# A nanobody against a GST N-terminal domain-containing protein

The target was a GST N-terminal domain-containing protein from Bdellovibrionota.

Target sequence: MRLQKLTETNILSVNKMSTLYHYVHCPYCIRVRMTLAFLDENYRDQVLQYDDESTPLKLTGVKMLPIWQDKSGKAMNESLDIIKHLDKDNRIPALKQADNEELENWLSKLGSNVHNLAMPYWVWTPEFKESSRNYFEAKKSKKRGPFKELAKNRNHFEEQIIKDLKYFESNLTPWYKSEEFTLADIMVAAHLWGLFVVPEFRFSDKMHSYLMAVKSKTKFDYHAPFWAN

Starting nanobody, numbered sequentially rather than by an antibody scheme: EVQLLESGGGEVQPGGSLRLSCAASGFTISDDYVSWYRQAPGKQREWVSTISPSANIGYAESVKGRFTISRDNAKNTLYLQMSSLRAEDTAVYYCAKQDDDGSSGSSGPKFYWGQGTLVTVKP

Co-folded model of the target and the binder:
């Protein structure tokens, strides 16, 4: 078929490039974006609308991002599984198992407070269409309450985040519990980048310097999707 | 308490049909993403099909056109109609509920699994 042969040539050229499907502010998506930047991998960046149920279901059967689709069209989810798949040469060391478990428990607490503080502002970044914003707010409000009320209570969430970050800062040597950059630094930073959207929020000087060191180390650009117009 | 109980498995000849059922309790089946997965001997569990609360449906490529997911909200039951069965469809089939409550900082929804029902397609 003439159309099939033409599309085969152009689609094979496109299909030789892997695709990351992601939400811009999702910490688990940001983990994979940071990893791809650190590894200097070429890939197609596909930001999805939050109300797009069809694409995630077709690819993996789960409404969950990130999704990594390799050159053969095979899709996988789960951010840490994707990172392990991508880091074939083990360029990203892991922390000891006990330290990693402690970190994941701490990230669960941090992440809840970050989401309560930041989500009312995240929905207004340029990638959100009106329908996606309404969908996102409806979904998240069921557990977290109305976004207007979260915004009114922002000082509470800020205080909790600052307290959690003081604990984290005390463990920098200069990376988290390590003289070398590890997967832990990706996991933590991925939860923190979305706070740059929150008006008037300020990291401590030490945390800001840490995040700039992570940015420099990974060559990650959190704001790049905002300027792709 | 969330419970998922699969039934309808059995032995069938190639080209045959089976209908699997999953009786759900402890939640309303139309409020959540509900799925079928399968696990063949010695293989990892693989996704088969999902239906969303808004009735968006996904199928794995290997079953598309042969399997149909559906639900009966009055009976709180999920179904998988399987036709044109092949030897490679032999597996334990699991019903799953995806908890779309990602507020805990986990990497995705929590899954609740049934006990499974065996489907054997004879060579």
């Amino acid at each position: 078929m003439r159309l099939q042969k033409l599309t085969e040539t152009n689609i094979l050229s496109v299909n030789k490039m892997s695709t990351l499907y992601h939400y811009v502010h999702c910490p688990y998506c940001i983990r994979v974006r940071m990893t791809l930047a650190f590894l200097d991998e070429n890939y197609r960046d596909q930001v999805l609308q939050y109300d797009d149920e069809s694409t995630p279901l077709k690819l993996t059967g789960v409404k969950m991002l990130p999704i990594w689709q390799d050159k053969s069209g095979k899709a996988m989810n789960e951010s840490l599984d994707i990172i392990k798949h991508l880091d074939k040469d083990n360029r990203i060391p892991a922390l000891k198992q006990a330290d990693n478990e402690e970190l994941e428990n701490w990230l669960s607490k941090l992440g809840s407070n970050v989401h309560n503080l930041a989500m009312p502002y995240w929905v207004w970044t340029p990638e959100f269409k009106e329908s996606s914003r309404n969908y996102f707010e409806a979904k998240k409000s069921k557990k977290r309450g109305p976004f207007k009320e979260l915004a009114k209570n922002r000082n509470h969430f800020e205080e909790q985040i600052i307290k959690d970050l003081k604990y984290f800062e005390s463990n920098l040597t200069p990376w988290y519990k390590s003289e070398e950059f590890t997967l832990a630094d990706i996991m933590v930073a991925a939860h923190l980048w979305g706070l740059f959207v929150v008006p008037e929020f300020r990291f401590s000087d030490k945390m800001h310097s840490y995040l700039m060191a992570v940015k420099s180390k990974t060559k990650f650009d959190y704001h790049a999707p905002f300027w792709a117009n | 308490e969330v419970q998922l109980l699969e039934s309808g498995g059995g032995e069938v000849q190639p080209g045959g049909s089976l209908r699997l059922s999953c009786a759900a309790s402890g939640f309303t089946i139309s409020d959540d993403y509900v799925s079928w997965y399968r696990q063949a001997p010695g293989k990892q569990r693989e996704w088969v099909s999902t239906i969303s609360p808004s009735a968006n449906i996904g199928y794995a490529e290997s079953v598309k056109g042969r399997f149909t997911i559906s639900r009966d909200n009055a009976k709180n039951t999920l179904y998988l109609q399987m036709s044109s069965l092949r030897a490679e469809d032999t597996a334990v089939y699991y019903c799953a509920k995806q908890d779309d409550d990602g507020s805990s900082g986990s990497s995705g929804p929590k899954f609740y699994w049934g006990q499974g029902t065996l489907v054997t397609v004879k060579p």

Every structure, and every verdict on whether a substitution strengthened, weakened or maintained binding, came from computation rather than measurement.

## CDR2 and the middle of CDR3

The first candidate was G58L/S104E. Binder G58, in CDR2, only grazed target L57, and S104, in CDR3, had no steady partner. The pair was predicted to be harmful. L58 packed against target E53, S54 and L57, and E104 formed a salt bridge with target K140, but the binder shifted and its T50 lost a hydrogen bond to the backbone of target G61. The new contacts may have come at the expense of the existing fit.

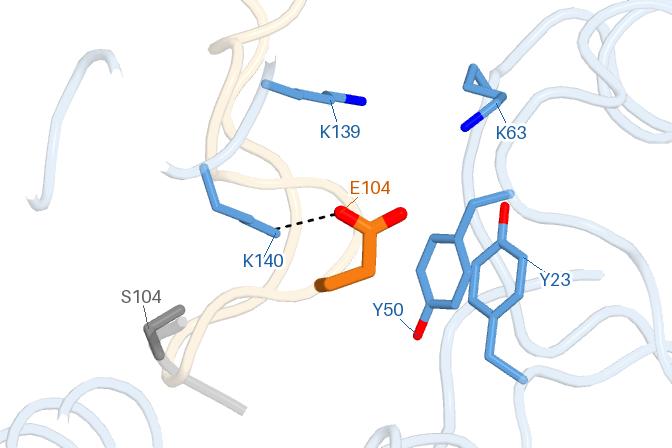
S104E near target K63, K139 and K140, with the old side chain gray, the new one orange and target residues blue. Only one of the repeated predictions is pictured each time, with dashes for its possible hydrogen bonds; the text counts only contacts that most of the models share.

G58W/S104T/S106N altered the same positions in the starting design, along with S106, which made a backbone hydrogen bond to target Y28. This too was predicted to be harmful. W58 lay against target E53, S54 and L57, T104 made only faint contact, and N106 reached target R31, L80 and E104. The pose moved, and binder S52 and S54 lost their hydrogen bonds to target E53. Bulk at position 58 was a plausible common cause, though neither candidate isolated it.

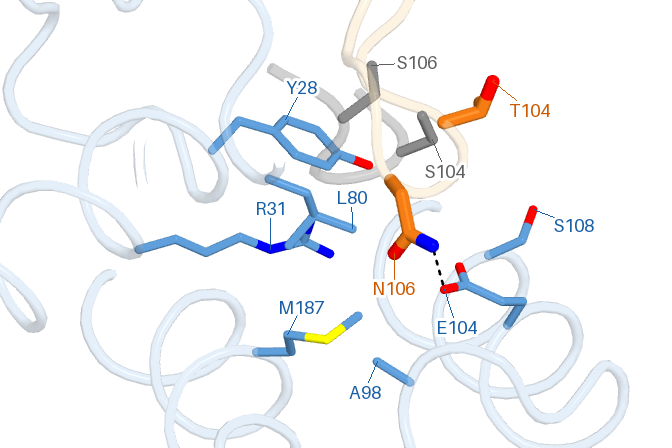
S106N and S104T among target Y28, R31, L80, E104 and S108.

## Along the CDR3 loop

In Q98G/D100N/G105S, the original Q98 hydrogen-bonded to the backbone of target G61 and rested on V62, D100 paired with target K139, and G105 brushed target Y28 and S108. The combination was predicted to be very harmful. The binder could not be placed reliably, so no new contacts could be read. Removing both the glutamine side chain and a negative charge probably deprived the loop of anchors.

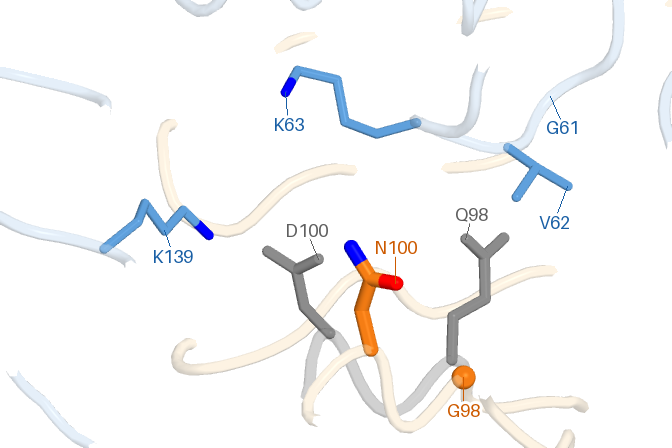
D100N and Q98G laid onto the earlier pose, beside target G61, V62, K63 and K139.

G108T/P109V replaced a glycine that lightly touched target M64 and a proline that packed against target V62 and M64. It was predicted to be helpful and became the best design so far. V109 kept the proline's hydrophobic partners, while T108 had no steady contact. The contacts did not explain the gain, although these beta-branched residues may have favored a suitable loop shape.

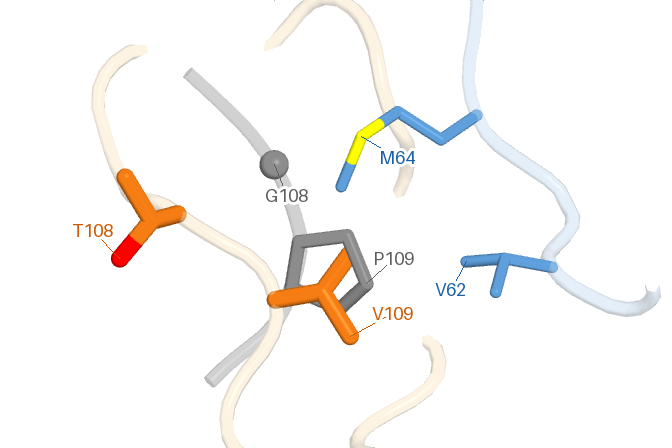
P109V and G108T beside target V62 and M64.

On that new background, S106N changed a serine that now only skimmed target Y28. The substitution was predicted to be harmless, but brought no gain and was not kept. N106 made glancing contacts with target Y23, K63, M64, L65 and K140, suggesting that neither small polar side chain contributed much here.

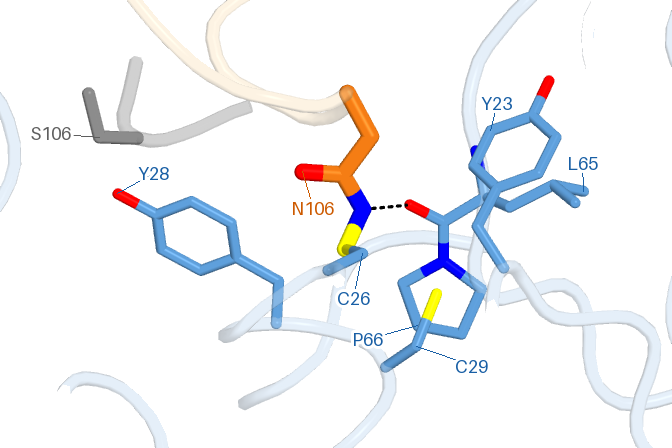
S106N with target Y23, C26, Y28 and L65.

G105H put an imidazole ring on another binder residue in faint contact with target Y28. Predicted to be helpful, it joined G108T/P109V in the best design so far. The pose shifted, and H105 made a backbone hydrogen bond to target H115. The benefit may have come from repositioning the loop more than from the ring's own chemistry.

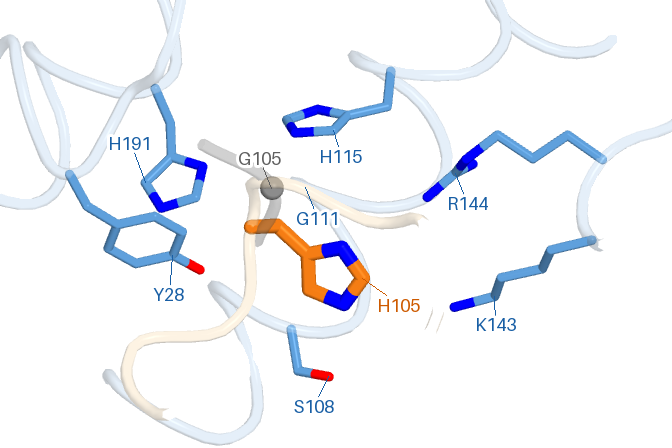
G105H amid target Y28, S108, H115 and R144.

## Around target E53 and the basic helix

Y33W enlarged a CDR1 tyrosine that hydrogen-bonded to target E53 and Y135 and packed against E53, L57 and K63. The larger ring was predicted to be harmful. W33 kept the packing and added target V62, but the tyrosine's hydrogen bonds disappeared. In the altered pose, binder Q98 traded target G61 and V62 for the K63 backbone, and H105 released target H115. The indole was probably too large to fit without displacing its neighbors.

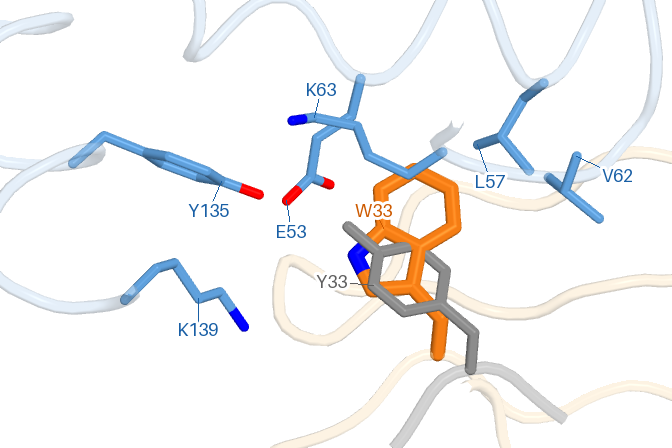
Y33W against target E53, L57, V62, K63 and Y135.

G102K introduced a positive charge where the binder's glycine lay at the edge of target K140, K143 and R144. It was predicted to be harmful. K102 found no lasting partner, binder D101 lost its salt bridge to target K143, and H105 lost its bond to target H115. Repulsion from this basic stretch of the target was a likely reason.

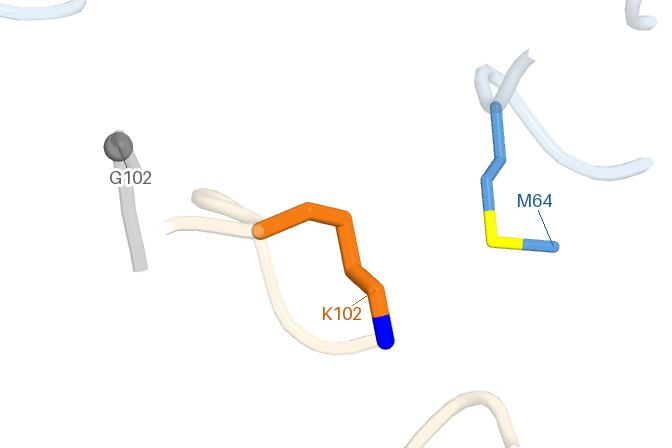
G102K shown with target M64.

The next candidate was N56S/S103D/H105G. Binder N56 had packed against and hydrogen-bonded to target E53, S103 had grazed target H115, K143 and R144, and H105 had made its backbone bond to target H115. Together the substitutions were predicted to be harmful. S56 rested on target S54, D103 formed a salt bridge with target R144, and G105 made a backbone hydrogen bond to target Y28. These gains apparently failed to offset the losses, but no single substitution could be blamed.

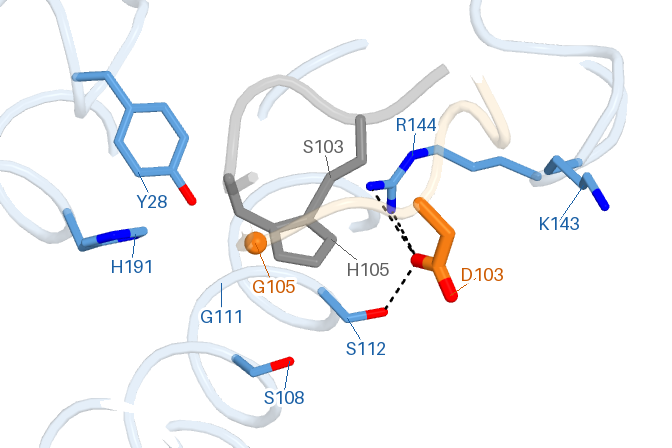
H105G and S103D near target Y28, S112, K143 and R144.

G58L was then made alone, at the CDR2 glycine that just reached target L57. It was predicted to be very harmful, and no dependable binding pose emerged. Since both earlier candidates with a large residue here had also fared worse, the likely explanation was that the target helix passed too close to leave room for bulk.

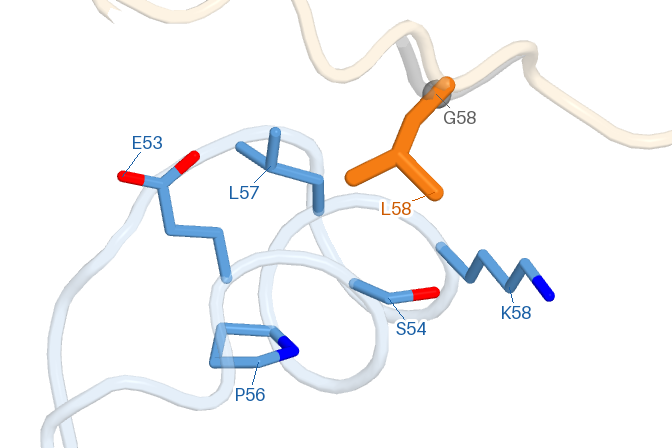
G58L laid onto the earlier pose, next to target E53, S54, L57 and K58.

Y33F/G102S/H105G removed the hydroxyl of the tyrosine bonded to target E53 and Y135, replaced the glycine near target K140, K143 and R144, and reverted the histidine whose backbone bonded to target H115. The set was predicted to be helpful, and all three entered the best design so far. F33 still packed against target E53, L57 and K63, S102 had no stable contact, and the G105 backbone bonded to target Y28. As the pose shifted, binder N56 gained a hydrogen bond to target S54, Q98 one to the target K63 backbone, and D99 a salt bridge to target K143. This wider rearrangement may have supplied the benefit, which could not be assigned to one substitution.

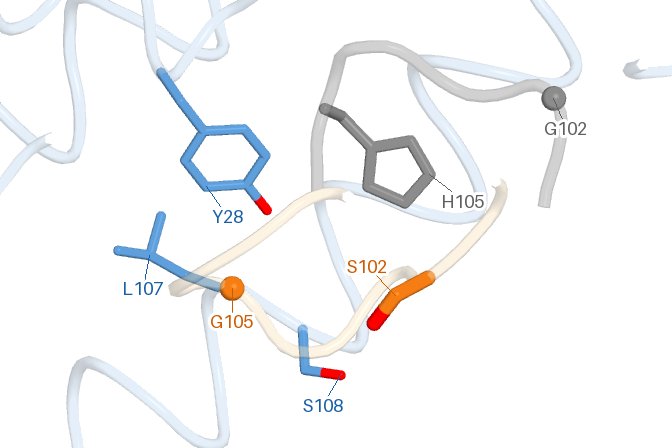
H105G and G102S with target Y28, L107 and S108.

## The rim formed by target E53 and S54

N56S shortened the binder asparagine that now hydrogen-bonded to target E53 and S54. It was predicted to be harmless and was not carried forward. S56 only brushed target E53, S54 and L57, so the asparagine's bonds seemed dispensable, perhaps because water could replace them.

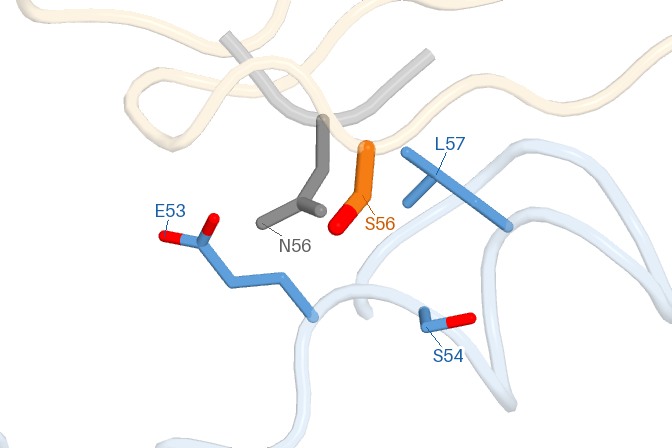
N56S beside target E53, S54 and L57.

N56L exchanged that same hydrogen-bonding amide for a hydrocarbon of similar size. This substitution was predicted to be harmful. L56 packed against target E53 and S54, while binder F33 lost contact with target L57 and Q98 lost its bond to the target G61 backbone. Because serine had been tolerated, the cost probably lay in covering polar target groups with a nonpolar side chain and disturbing the nearby fit.

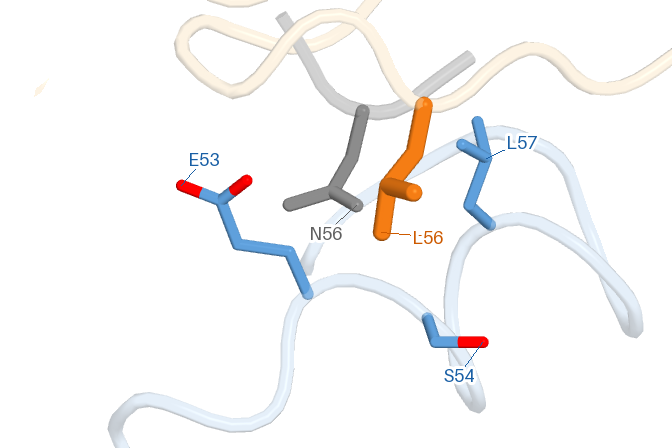
N56L beside target E53, S54 and L57.

F33Y/G105S restored the hydroxyl on the ring lying against target E53, L57 and K63, and replaced the glycine whose backbone bonded to target Y28. The pair was predicted to be harmful. Y33 regained hydrogen bonds to target E53 and Y135 and S105 kept the backbone bond, but binder N56 lost its bond to target S54. The hydroxyl may not have repaid the cost of shedding water, or serine may have constrained the loop.

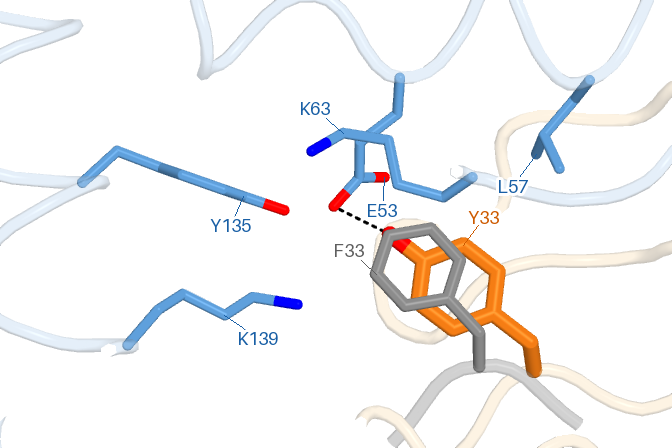
F33Y among target E53, L57, K63 and Y135.

## CDR3 between target M64 and R144

V109M lengthened the binder side chain resting on target V62 and M64. It was predicted to be harmless, and valine was retained. M109 kept both partners and added a backbone hydrogen bond to target E78. This patch appeared to accept hydrophobic side chains of different shapes.

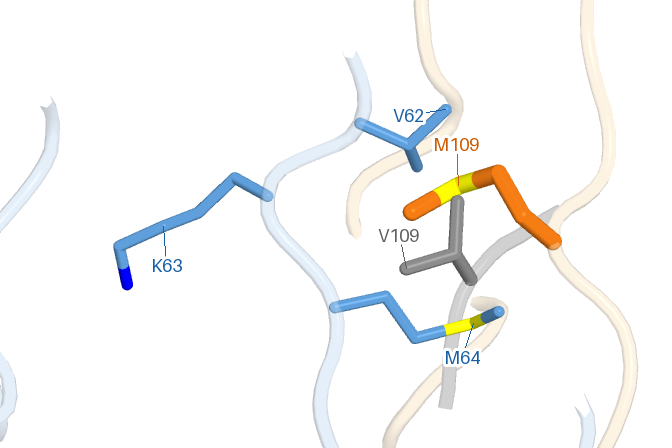
V109M next to target V62, K63 and M64.

S103D placed a negative charge at a binder position that scarcely reached target R144. Predicted to be helpful, it was taken into the best design so far. D103 formed a salt bridge with target R144, hydrogen bonds with S112 and H115, and a backbone hydrogen bond with S108. Binder D100 switched from target K139 to K140, and S102 gained a backbone bond to target Y28. A short carboxylate seemed well matched to this cluster of donors and positive charge. The same substitution had been part of a harmful trio, so its companions or the background evidently mattered.

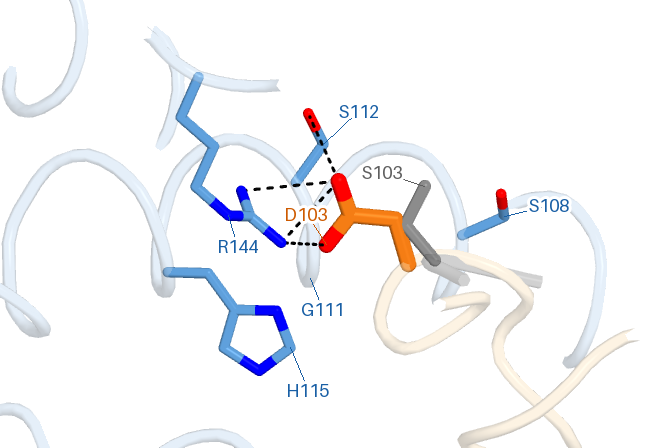
S103D among target S108, S112, H115 and R144.

D103F/S104T replaced that aspartate, with its bonds to target S108, S112, H115 and R144, and a serine in light contact with target Y28, E104 and S108. The candidate was predicted to be very harmful. F103 packed against target C26, P27, Y28, H115 and K140, and the T104 backbone bonded to target Y28. However, the salt bridge to target R144 vanished, as did that between binder D100 and target K140. Aromatic packing probably could not replace the charged network, though T104 may have shared the blame.

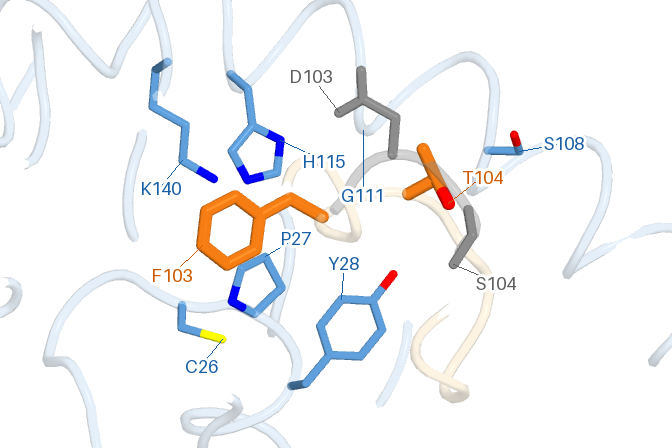
D103F and S104T near target C26, P27, Y28, H115 and K140.

## The interface as a whole

The best design overall carried Y33F/G102S/S103D/G108T/P109V. It was predicted to bind far better than the starting nanobody, and its interface was modelled with confidence.

Final sequence: EVQLLESGGGEVQPGGSLRLSCAASGFTISDDFVSWYRQAPGKQREWVSTISPSANIGYAESVKGRFTISRDNAKNTLYLQMSSLRAEDTAVYYCAKQDDDSDSGSSTVKFYWGQGTLVTVKP

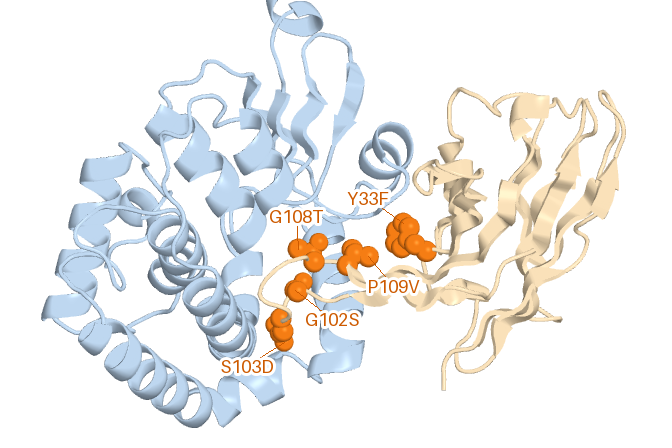
The final complex, with the target pale blue, the binder pale orange and side chains that differ from the start as orange spheres.

The predictions favored a binder that covered target L57, G61, V62 and M64 with mostly nonpolar side chains. Binder F33, W47, V109 and F111 did this, while T50 and Q98 hydrogen-bonded to the target backbone. Phenylalanine featured at position 33 in the best designs, though it was never tested alone, and position 109 accepted valine or methionine. Target E53 was met by small polar residues at binder positions 52, 54 and 56, with asparagine or serine serving at 56.

Opposite target K140, K143 and R144, the predictions favored an acidic CDR3, with aspartates at 99, 100 and, most directly supported, 103. They disfavored bulk at binder position 58, tryptophan at 33, leucine at 56 and lysine at 102, as well as combinations that removed D103 or both Q98 and D100. New contacts alone were a poor guide, since several harmful candidates gained them while disturbing bonds elsewhere.